Student: The target is an ecdysozoan adenine phosphoribosyltransferase, the enzyme that recycles adenine into AMP. Its site combines strands, loops and parts of helices, with both hydrophobic and charged side chains.

The target sequence is: MSSDKEDIEFLKGCLKSYPDFPNKGILFQDIFSLLSQPEAFGKLKKLLVSRAKTVAPQIDVVVGLDSRGFLFGPIIALELGIPFLPVRKKGKLPGKVFTESYQLEYGEDILEMQDGVIKEGQKALIVDDLIATGGTMEAACKLVQRAGGSVSCCLVVIELTELRGREKLVAPVEYLMQY

The starting minibinder, 94 residues long, is: SRADEVRAFADALRREFPGVALAPIERDGELGVIVAILSYRDVDPDLPPPPGDSDNPSDFLQIKFPPDVDIAERRDEMINKGEMRETARALRDQ

Here is the predicted structure of the unmutated complex.
Amino acid sequence: MSSDKEDIEFLKGCLKSYPDFPNKGILFQDIFSLLSQPEAFGKLKKLLVSRAKTVAPQIDVVVGLDSRGFLFGPIIALELGIPFLPVRKKGKLPGKVFTESYQLEYGEDILEMQDGVIKEGQKALIVDDLIATGGTMEAACKLVQRAGGSVSCCLVVIELTELRGREKLVAPVEYLMQY
Amino acid sequence: SRADEVRAFADALRREFPGVALAPIERDGELGVIVAILSYRDVDPDLPPPPGDSDNPSDFLQIKFPPDVDIAERRDEMINKGEMRETARALRDQ
Repeated sequence: MSSDKEDIEFLKGCLKSYPDFPNKGILFQDIFSLLSQPEAFGKLKKLLVSRAKTVAPQIDVVVGLDSRGFLFGPIIALELGIPFLPVRKKGKLPGKVFTESYQLEYGEDILEMQDGVIKEGQKALIVDDLIATGGTMEAACKLVQRAGGSVSCCLVVIELTELRGREKLVAPVEYLMQY
Repeated sequence: SRADEVRAFADALRREFPGVALAPIERDGELGVIVAILSYRDVDPDLPPPPGDSDNPSDFLQIKFPPDVDIAERRDEMINKGEMRETARALRDQ
């Protein structure tokens, strides 16, 4: 039976990179390559579920960020026997919503979460595939708080450490791999 | 120093392209820049609005600077010769 350290090293070896794509001197990292390899995907699932149980043993809900958090969040929620709730881009959710913005040069992007889906005092695990500058994750944390919940942890597959996204968040960041 | 040149590269691209987050990295003695595209349209405003949620990319890149690479020339290619805009377009279009 392989350890978590061995499984993470296996995943790093499965992450495909493409030199000189799309241009010379660029190394493109294809995060989706982990999903296209069933053994890597199985280990990815195992690690995400184990990490969620370890860092957030009393979470009530899993919140996934549009769109790649939808790949992992429902898997974790299903294994824990708790609900999955989406955070989506503006206009994608029915009913009454909470909204939060984060800044872009040519305006702002807006994220939404449905009103009435989180009960007061519930604890959330927020899930995405990657954290860079933390803007979308920060907006998701604010949405959970406005809905009456609290954020126990933000869980990602990859953290881009040098972009310092965790520094603006109200909750700790847990990761499988760092770059 | 060459490390100072890499930092200047990252600062110049960050200033030119608000839709890109960049940081210097060093791995196995090799200098580079890690790059996350935050918004394809903030890199190239001529791109049409996406037909969905494609303006929240999770792809990331590394730009490597082996010893024989002129960092100032690389900066000029990325900014003035349009390679950063071409990169954003290519990634969004795939």

How are its mutants judged?

Tutor: All structures and binding outcomes here come from computed predictions of the interface, not from measurement. Each mutant is made from the best binder so far, the current lead, and compared with it.

Student: What does I25H do?

Tutor: Predicted binding stays about the same. In the binder's first strand, Ile25 only grazes target Glu162. Histidine rests against target Tyr179, but binder Arg27 stops doing so, which may make this an even trade. The starting design remains the current lead.

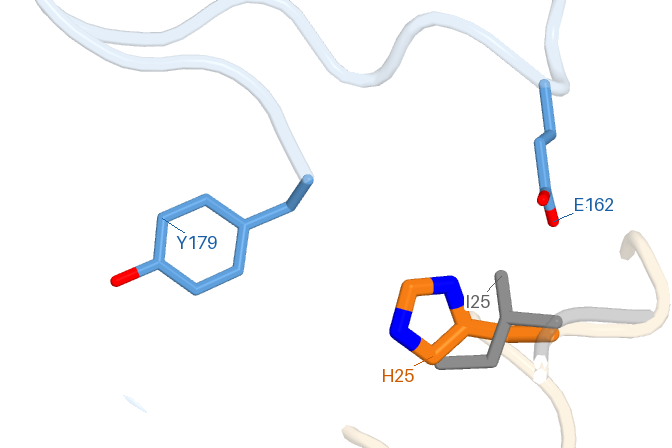
I25H near target Glu162 and Tyr179, with the old side chain in gray, the new one in orange and target residues in blue. These views use one predicted model apiece and draw its polar contacts as dashes; a bond that most other predictions lack is treated as absent in the text.

Student: What about K64L?

Tutor: The modelled interaction gets stronger, and this mutant becomes the current lead. Lysine and leucine at this loop position both lie lightly against target Gly25 and Leu27, while binder Ile25 now settles against target Glu162. An uncharged side chain may suit the target's leucine better, though the local contacts show little difference.

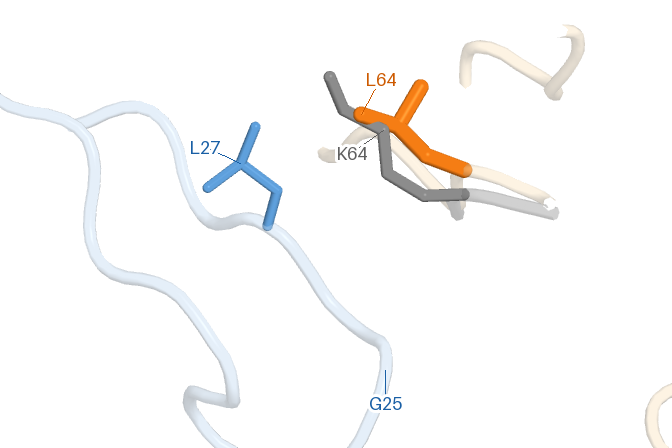
K64L beside target Gly25 and Leu27.

Student: And N56V/F60Y?

Tutor: Predicted binding is far weaker, with no reliable placement of the binder. In the current lead, loop residue Asn56 hydrogen-bonds to the backbone of target Asp66. Binder Phe60, in the third strand, pairs its backbone with target Gln29 and nestles among target Ile31, Leu130, Ile158, Leu160 and Tyr179. Burying a hydroxyl there could be costly, as could losing the asparagine's bond, but the effects can't be separated.

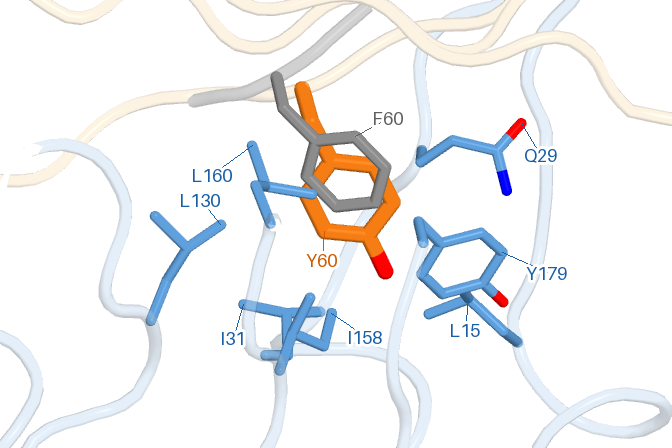
F60Y among target Gln29, Ile31, Leu130, Ile158, Leu160 and Tyr179.

Student: How does R27Y fare?

Tutor: It weakens the modelled interaction. Arg27, in the binder's first strand, forms a salt bridge with target Glu162 and a hydrogen bond to the backbone of target Tyr179. Tyrosine finds no lasting partner. Farther away, binder Ser58 loses its hydrogen bond to target Asp129, so the cost need not be local.

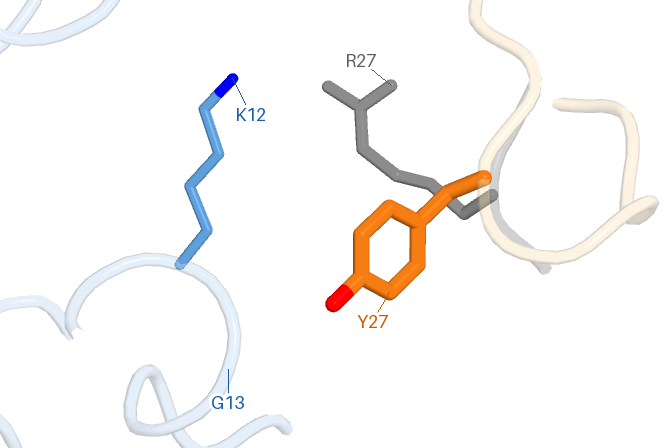
R27Y with target Lys12 and Gly13, the old binder laid onto the new pose.

Student: What happens with F60H?

Tutor: Predicted binding is weaker. Histidine keeps the backbone bond and packing with target Gln29, but loses Ile31, Leu130, Ile158, Leu160 and Tyr179. The smaller, more polar ring seems a poor filling for this hydrophobic target pocket.

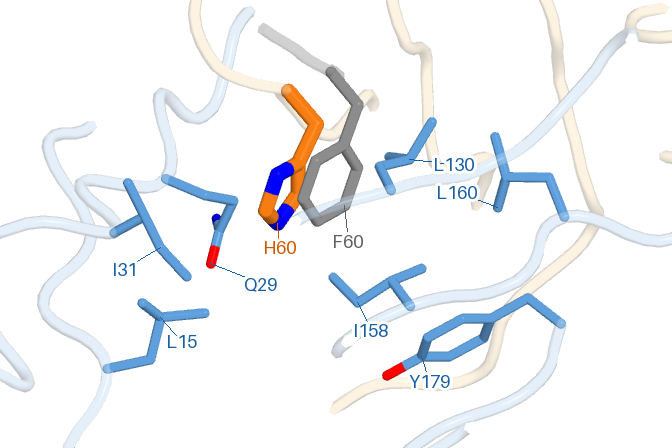
F60H with target Gln29, Ile31, Leu130, Ile158, Leu160 and Tyr179.

Student: And R27L?

Tutor: The modelled interaction is essentially unchanged, and the current lead stays. Like tyrosine, leucine gives up the contacts with target Glu162 and Tyr179, so the arginine's salt bridge looks dispensable. The tyrosine's penalty may instead reflect its bulky ring or the loss of binder Ser58's hydrogen bond, which survives here.

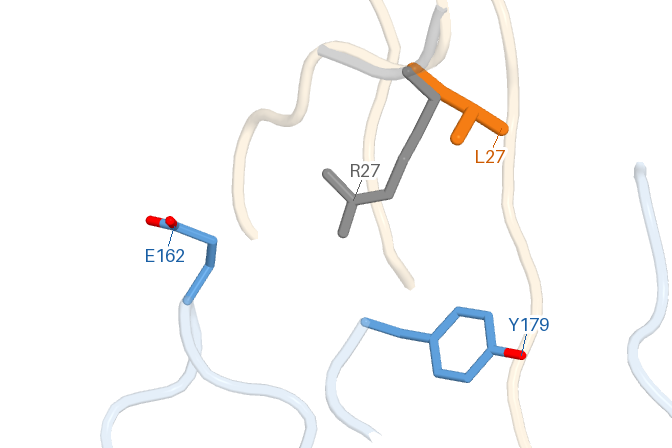
R27L near target Glu162 and Tyr179.

Student: What comes of S58W?

Tutor: The modelled interaction gets weaker. Both residues at this binder loop position lean on target Arg68, but only serine hydrogen-bonds to target Asp129. A large ring probably fits this polar spot poorly, and a new salt bridge from binder Asp55 to target Lys89 doesn't make up for it.

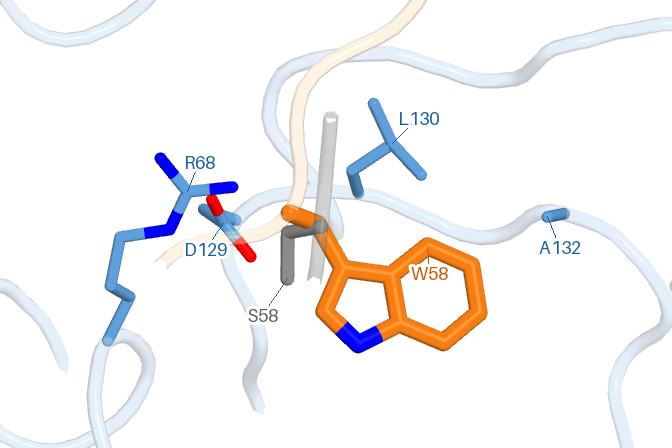
S58W beside target Arg68, Asp129, Leu130 and Ala132.

Student: How about E86D?

Tutor: Predicted binding holds level, so the mutation isn't kept. Either acid, in the binder's third helix, just brushes target Asn23, and shortening it changes no contact.

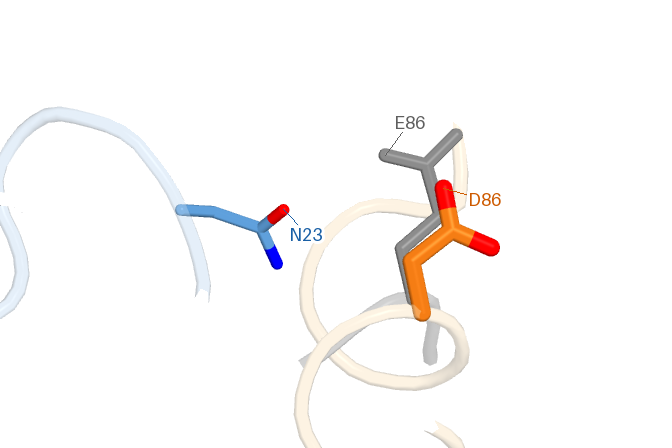
E86D next to target Asn23.

Student: What does I63H/E86A do?

Tutor: It makes predicted binding much weaker, and the binder has no dependable pose. Ile63, in its third strand, has only light contact with target Gly25 and Ile26 in the current lead, as does binder Glu86 with target Asn23. Such faint contacts don't explain so large a drop, and neither mutation can be blamed alone.

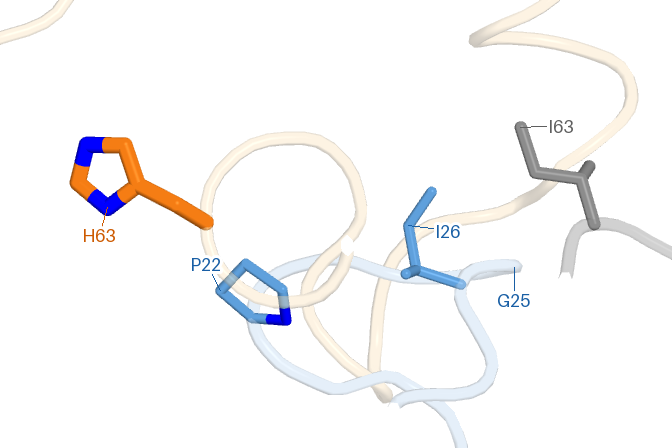
I63H near target Pro22, Gly25 and Ile26, the mutant laid onto the earlier design's pose.

Student: And E83D?

Tutor: There is no real change in the modelled interaction. Both acids sit in the binder's third helix, at the fringe of target Asn23 and Lys24. The backbone bond between binder Phe60 and target Gln29 drops out without evident cost. The current lead keeps Glu83.

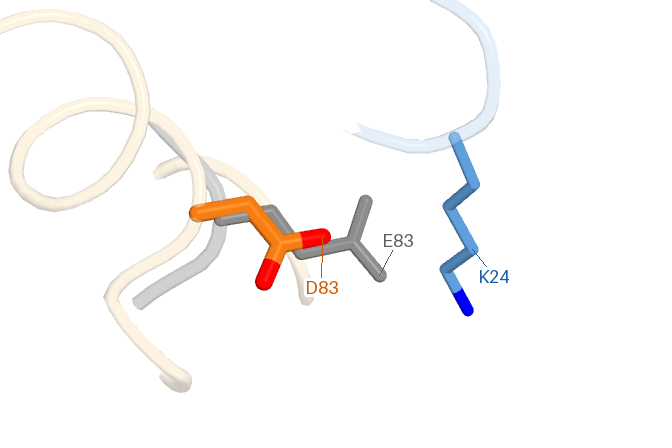
E83D beside target Lys24.

Student: What about P24A/D42A?

Tutor: The modelled interaction gets far weaker, leaving the binder's position uncertain. In the current lead, first-strand Pro24 skims target Glu162, and loop residue Asp42 lies against target Tyr106. Either might help hold the binder's shape, but that is an inference, and the pair doesn't reveal which matters.

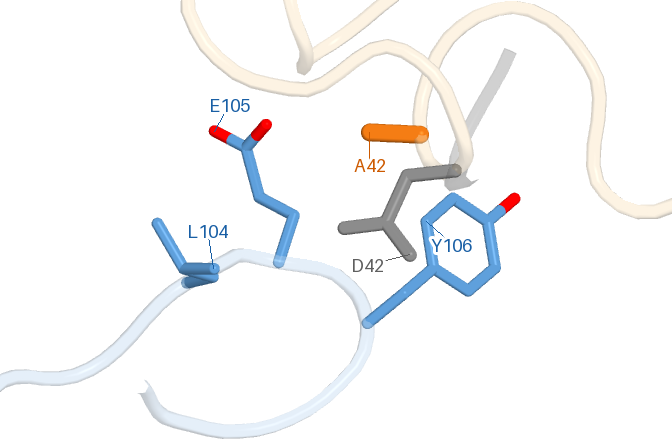
D42A with target Leu104, Glu105 and Tyr106.

Student: How does D59G turn out?

Tutor: Predicted binding is stronger, making this the current lead. Asp59, in the binder's third strand, rests on target Phe28 and forms a salt bridge with target Arg68, and glycine keeps only glancing contacts. However, binder Asn56 and the Pro57 backbone now hydrogen-bond to that arginine, and binder Asp55 pairs with target Lys89. Glycine's flexibility may let the preceding loop settle better. Binder Ser58 loses its bond to target Asp129, so that bond appears not to be essential.

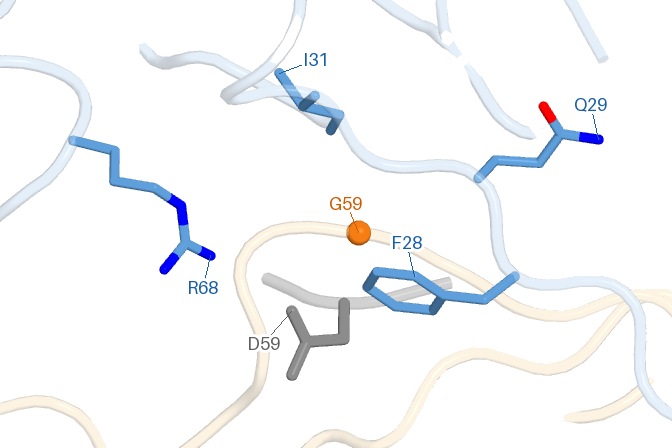
D59G among target Phe28, Gln29, Ile31 and Arg68.

Student: And F60A/I63L?

Tutor: Predicted binding is far weaker, and no trustworthy arrangement emerges. Alanine is too short to fill the space among target Leu130, Ile158, Leu160 and Tyr179, while binder Ile63 has only marginal contact with target Gly25 and Ile26 to begin with. An emptied pocket would agree with F60H, but I63L may contribute too.

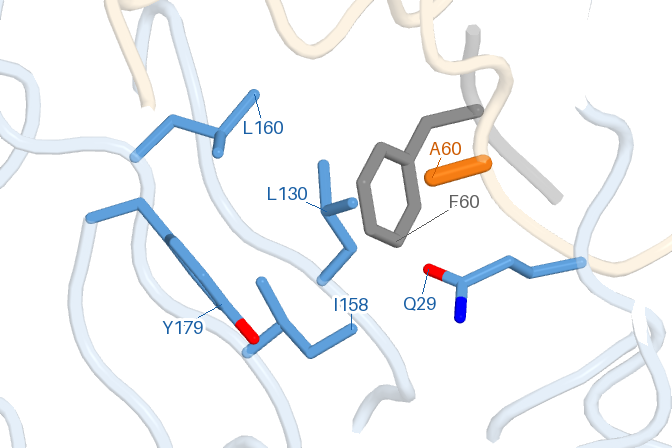
F60A with target Gln29, Leu130, Ile158, Leu160 and Tyr179.

Student: What happens with G32R/N56R?

Tutor: The modelled interaction gets stronger, and both mutations join the current lead. In the binder's loop, Asn56 hydrogen-bonds to target Arg68, whereas Arg56 forms salt bridges with target Asp128 and Asp129. That acidic patch plausibly outweighs repulsion from the nearby target arginine. In the binder's second strand, Gly32 has no stable contact, and Arg32 just reaches target Leu27. Binder Ser58 also gains a hydrogen bond to target Asp30. The salt bridges are suggestive, but neither mutation is seen alone.

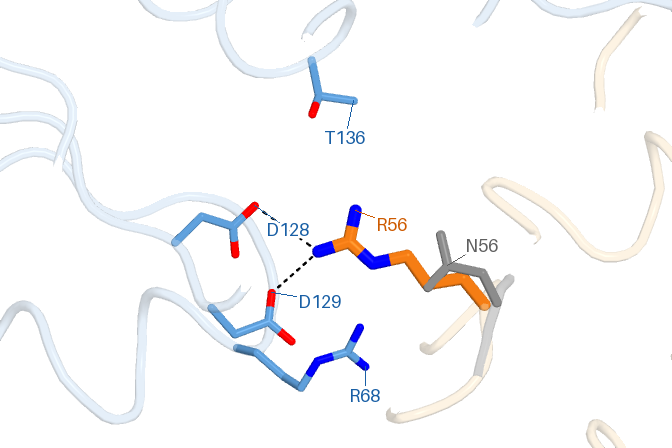
N56R near target Arg68, Asp128, Asp129 and Thr136.

Student: How about L22A?

Tutor: Predicted binding is stronger, so the current lead takes on Ala22. Leucine and alanine at this first-strand position both make only slight contact with target Leu163, and the contacts don't account for the gain.

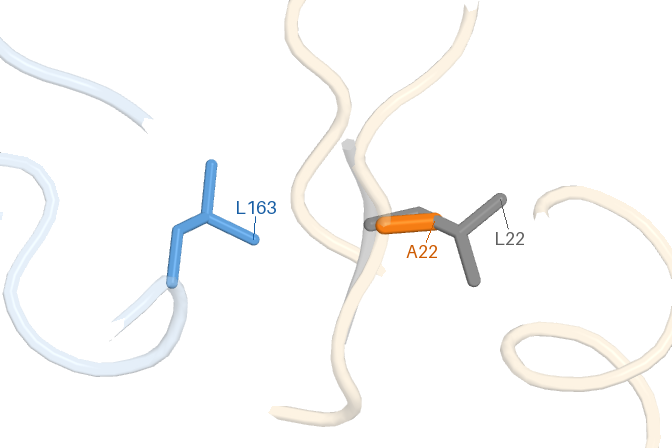
L22A beside target Leu163.

Student: What does A36Y/P57S do?

Tutor: It leaves the modelled interaction weaker. In the binder's second strand, Ala36 hardly reaches the target, while tyrosine hydrogen-bonds to target Arg68 and presses against Leu130, Ala132 and Leu160. In the binder's loop, serine keeps Pro57's backbone bond to target Arg68 but loses its contact with target Phe28. Binder Ser54 and Asp55 also lose their links to target Arg68 and Lys89, respectively. A disturbed loop may outweigh the added packing, though either mutation could be responsible.

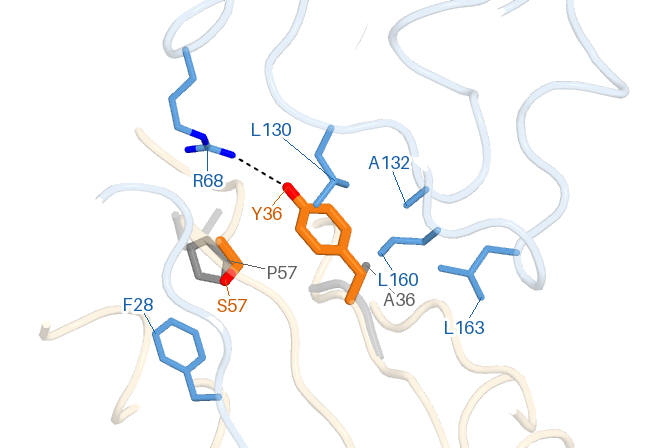
A36Y/P57S among target Phe28, Arg68, Leu130, Ala132, Leu160 and Leu163.

Student: And I63E?

Tutor: Predicted binding is weaker. Binder Ile63 grazes target Gly25, and glutamate grazes both Gly25 and Ile26, so the contacts say little. A charge may be unwelcome beside the target's isoleucine, or a branched hydrophobic residue may support the binder's strand better.

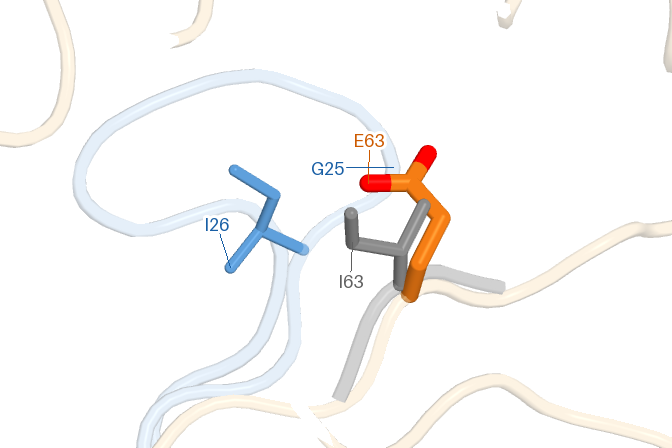
I63E next to target Gly25 and Ile26.

Student: Which design is best overall?

Tutor: The one carrying L22A/G32R/N56R/D59G/K64L. Its predicted binding is far stronger than the starting design's, and its interface is modelled with confidence.

Its sequence is: SRADEVRAFADALRREFPGVAAAPIERDGELRVIVAILSYRDVDPDLPPPPGDSDRPSGFLQILFPPDVDIAERRDEMINKGEMRETARALRDQ

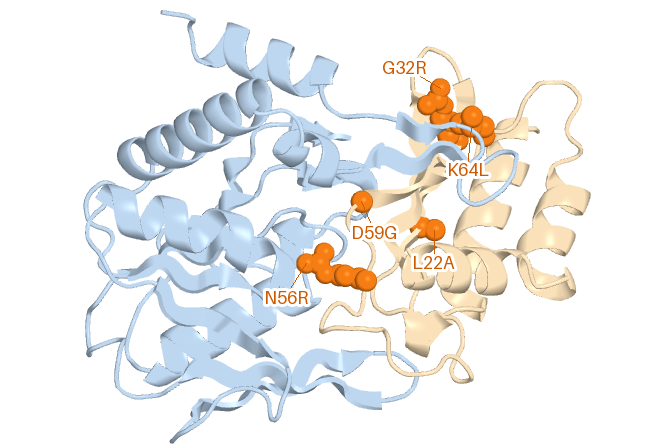
The whole final complex, with the target in pale blue, the binder in pale orange and side chains that differ from the start as orange spheres.

Student: So what does this target want from a binder?

Tutor: The predictions favor a binder segment whose Phe60, Gln62 and Leu64 pair backbones with target Gln29, Leu27 and Gly25. Position 60 does best with a nonpolar aromatic ring in the target pocket of Leu130, Ile158, Leu160 and Tyr179. Leucine is preferred to lysine at binder position 64, and isoleucine to glutamate at 63. Alongside, binder Leu61 and Leu91 cover target Phe28, and the third helix lies against target Pro22.

They also favor a polar binder loop that complements the target's charges, with glycine just after it at 59. Binder Asp53 meets target Arg88 and Lys92, Asp55 meets target Lys89, and Arg56, which arrives together with Arg32, meets target Asp128 and Asp129. Alanine is favored over leucine at binder position 22, for unclear reasons.

In the binder, the predictions argue against histidine at 60, tryptophan at 58, glutamate at 63 and tyrosine at 27. N56V/F60Y, I63H/E86A, P24A/D42A, F60A/I63L and A36Y/P57S are disfavored as pairs, while I25H, R27L, E83D and E86D make little difference to predicted binding.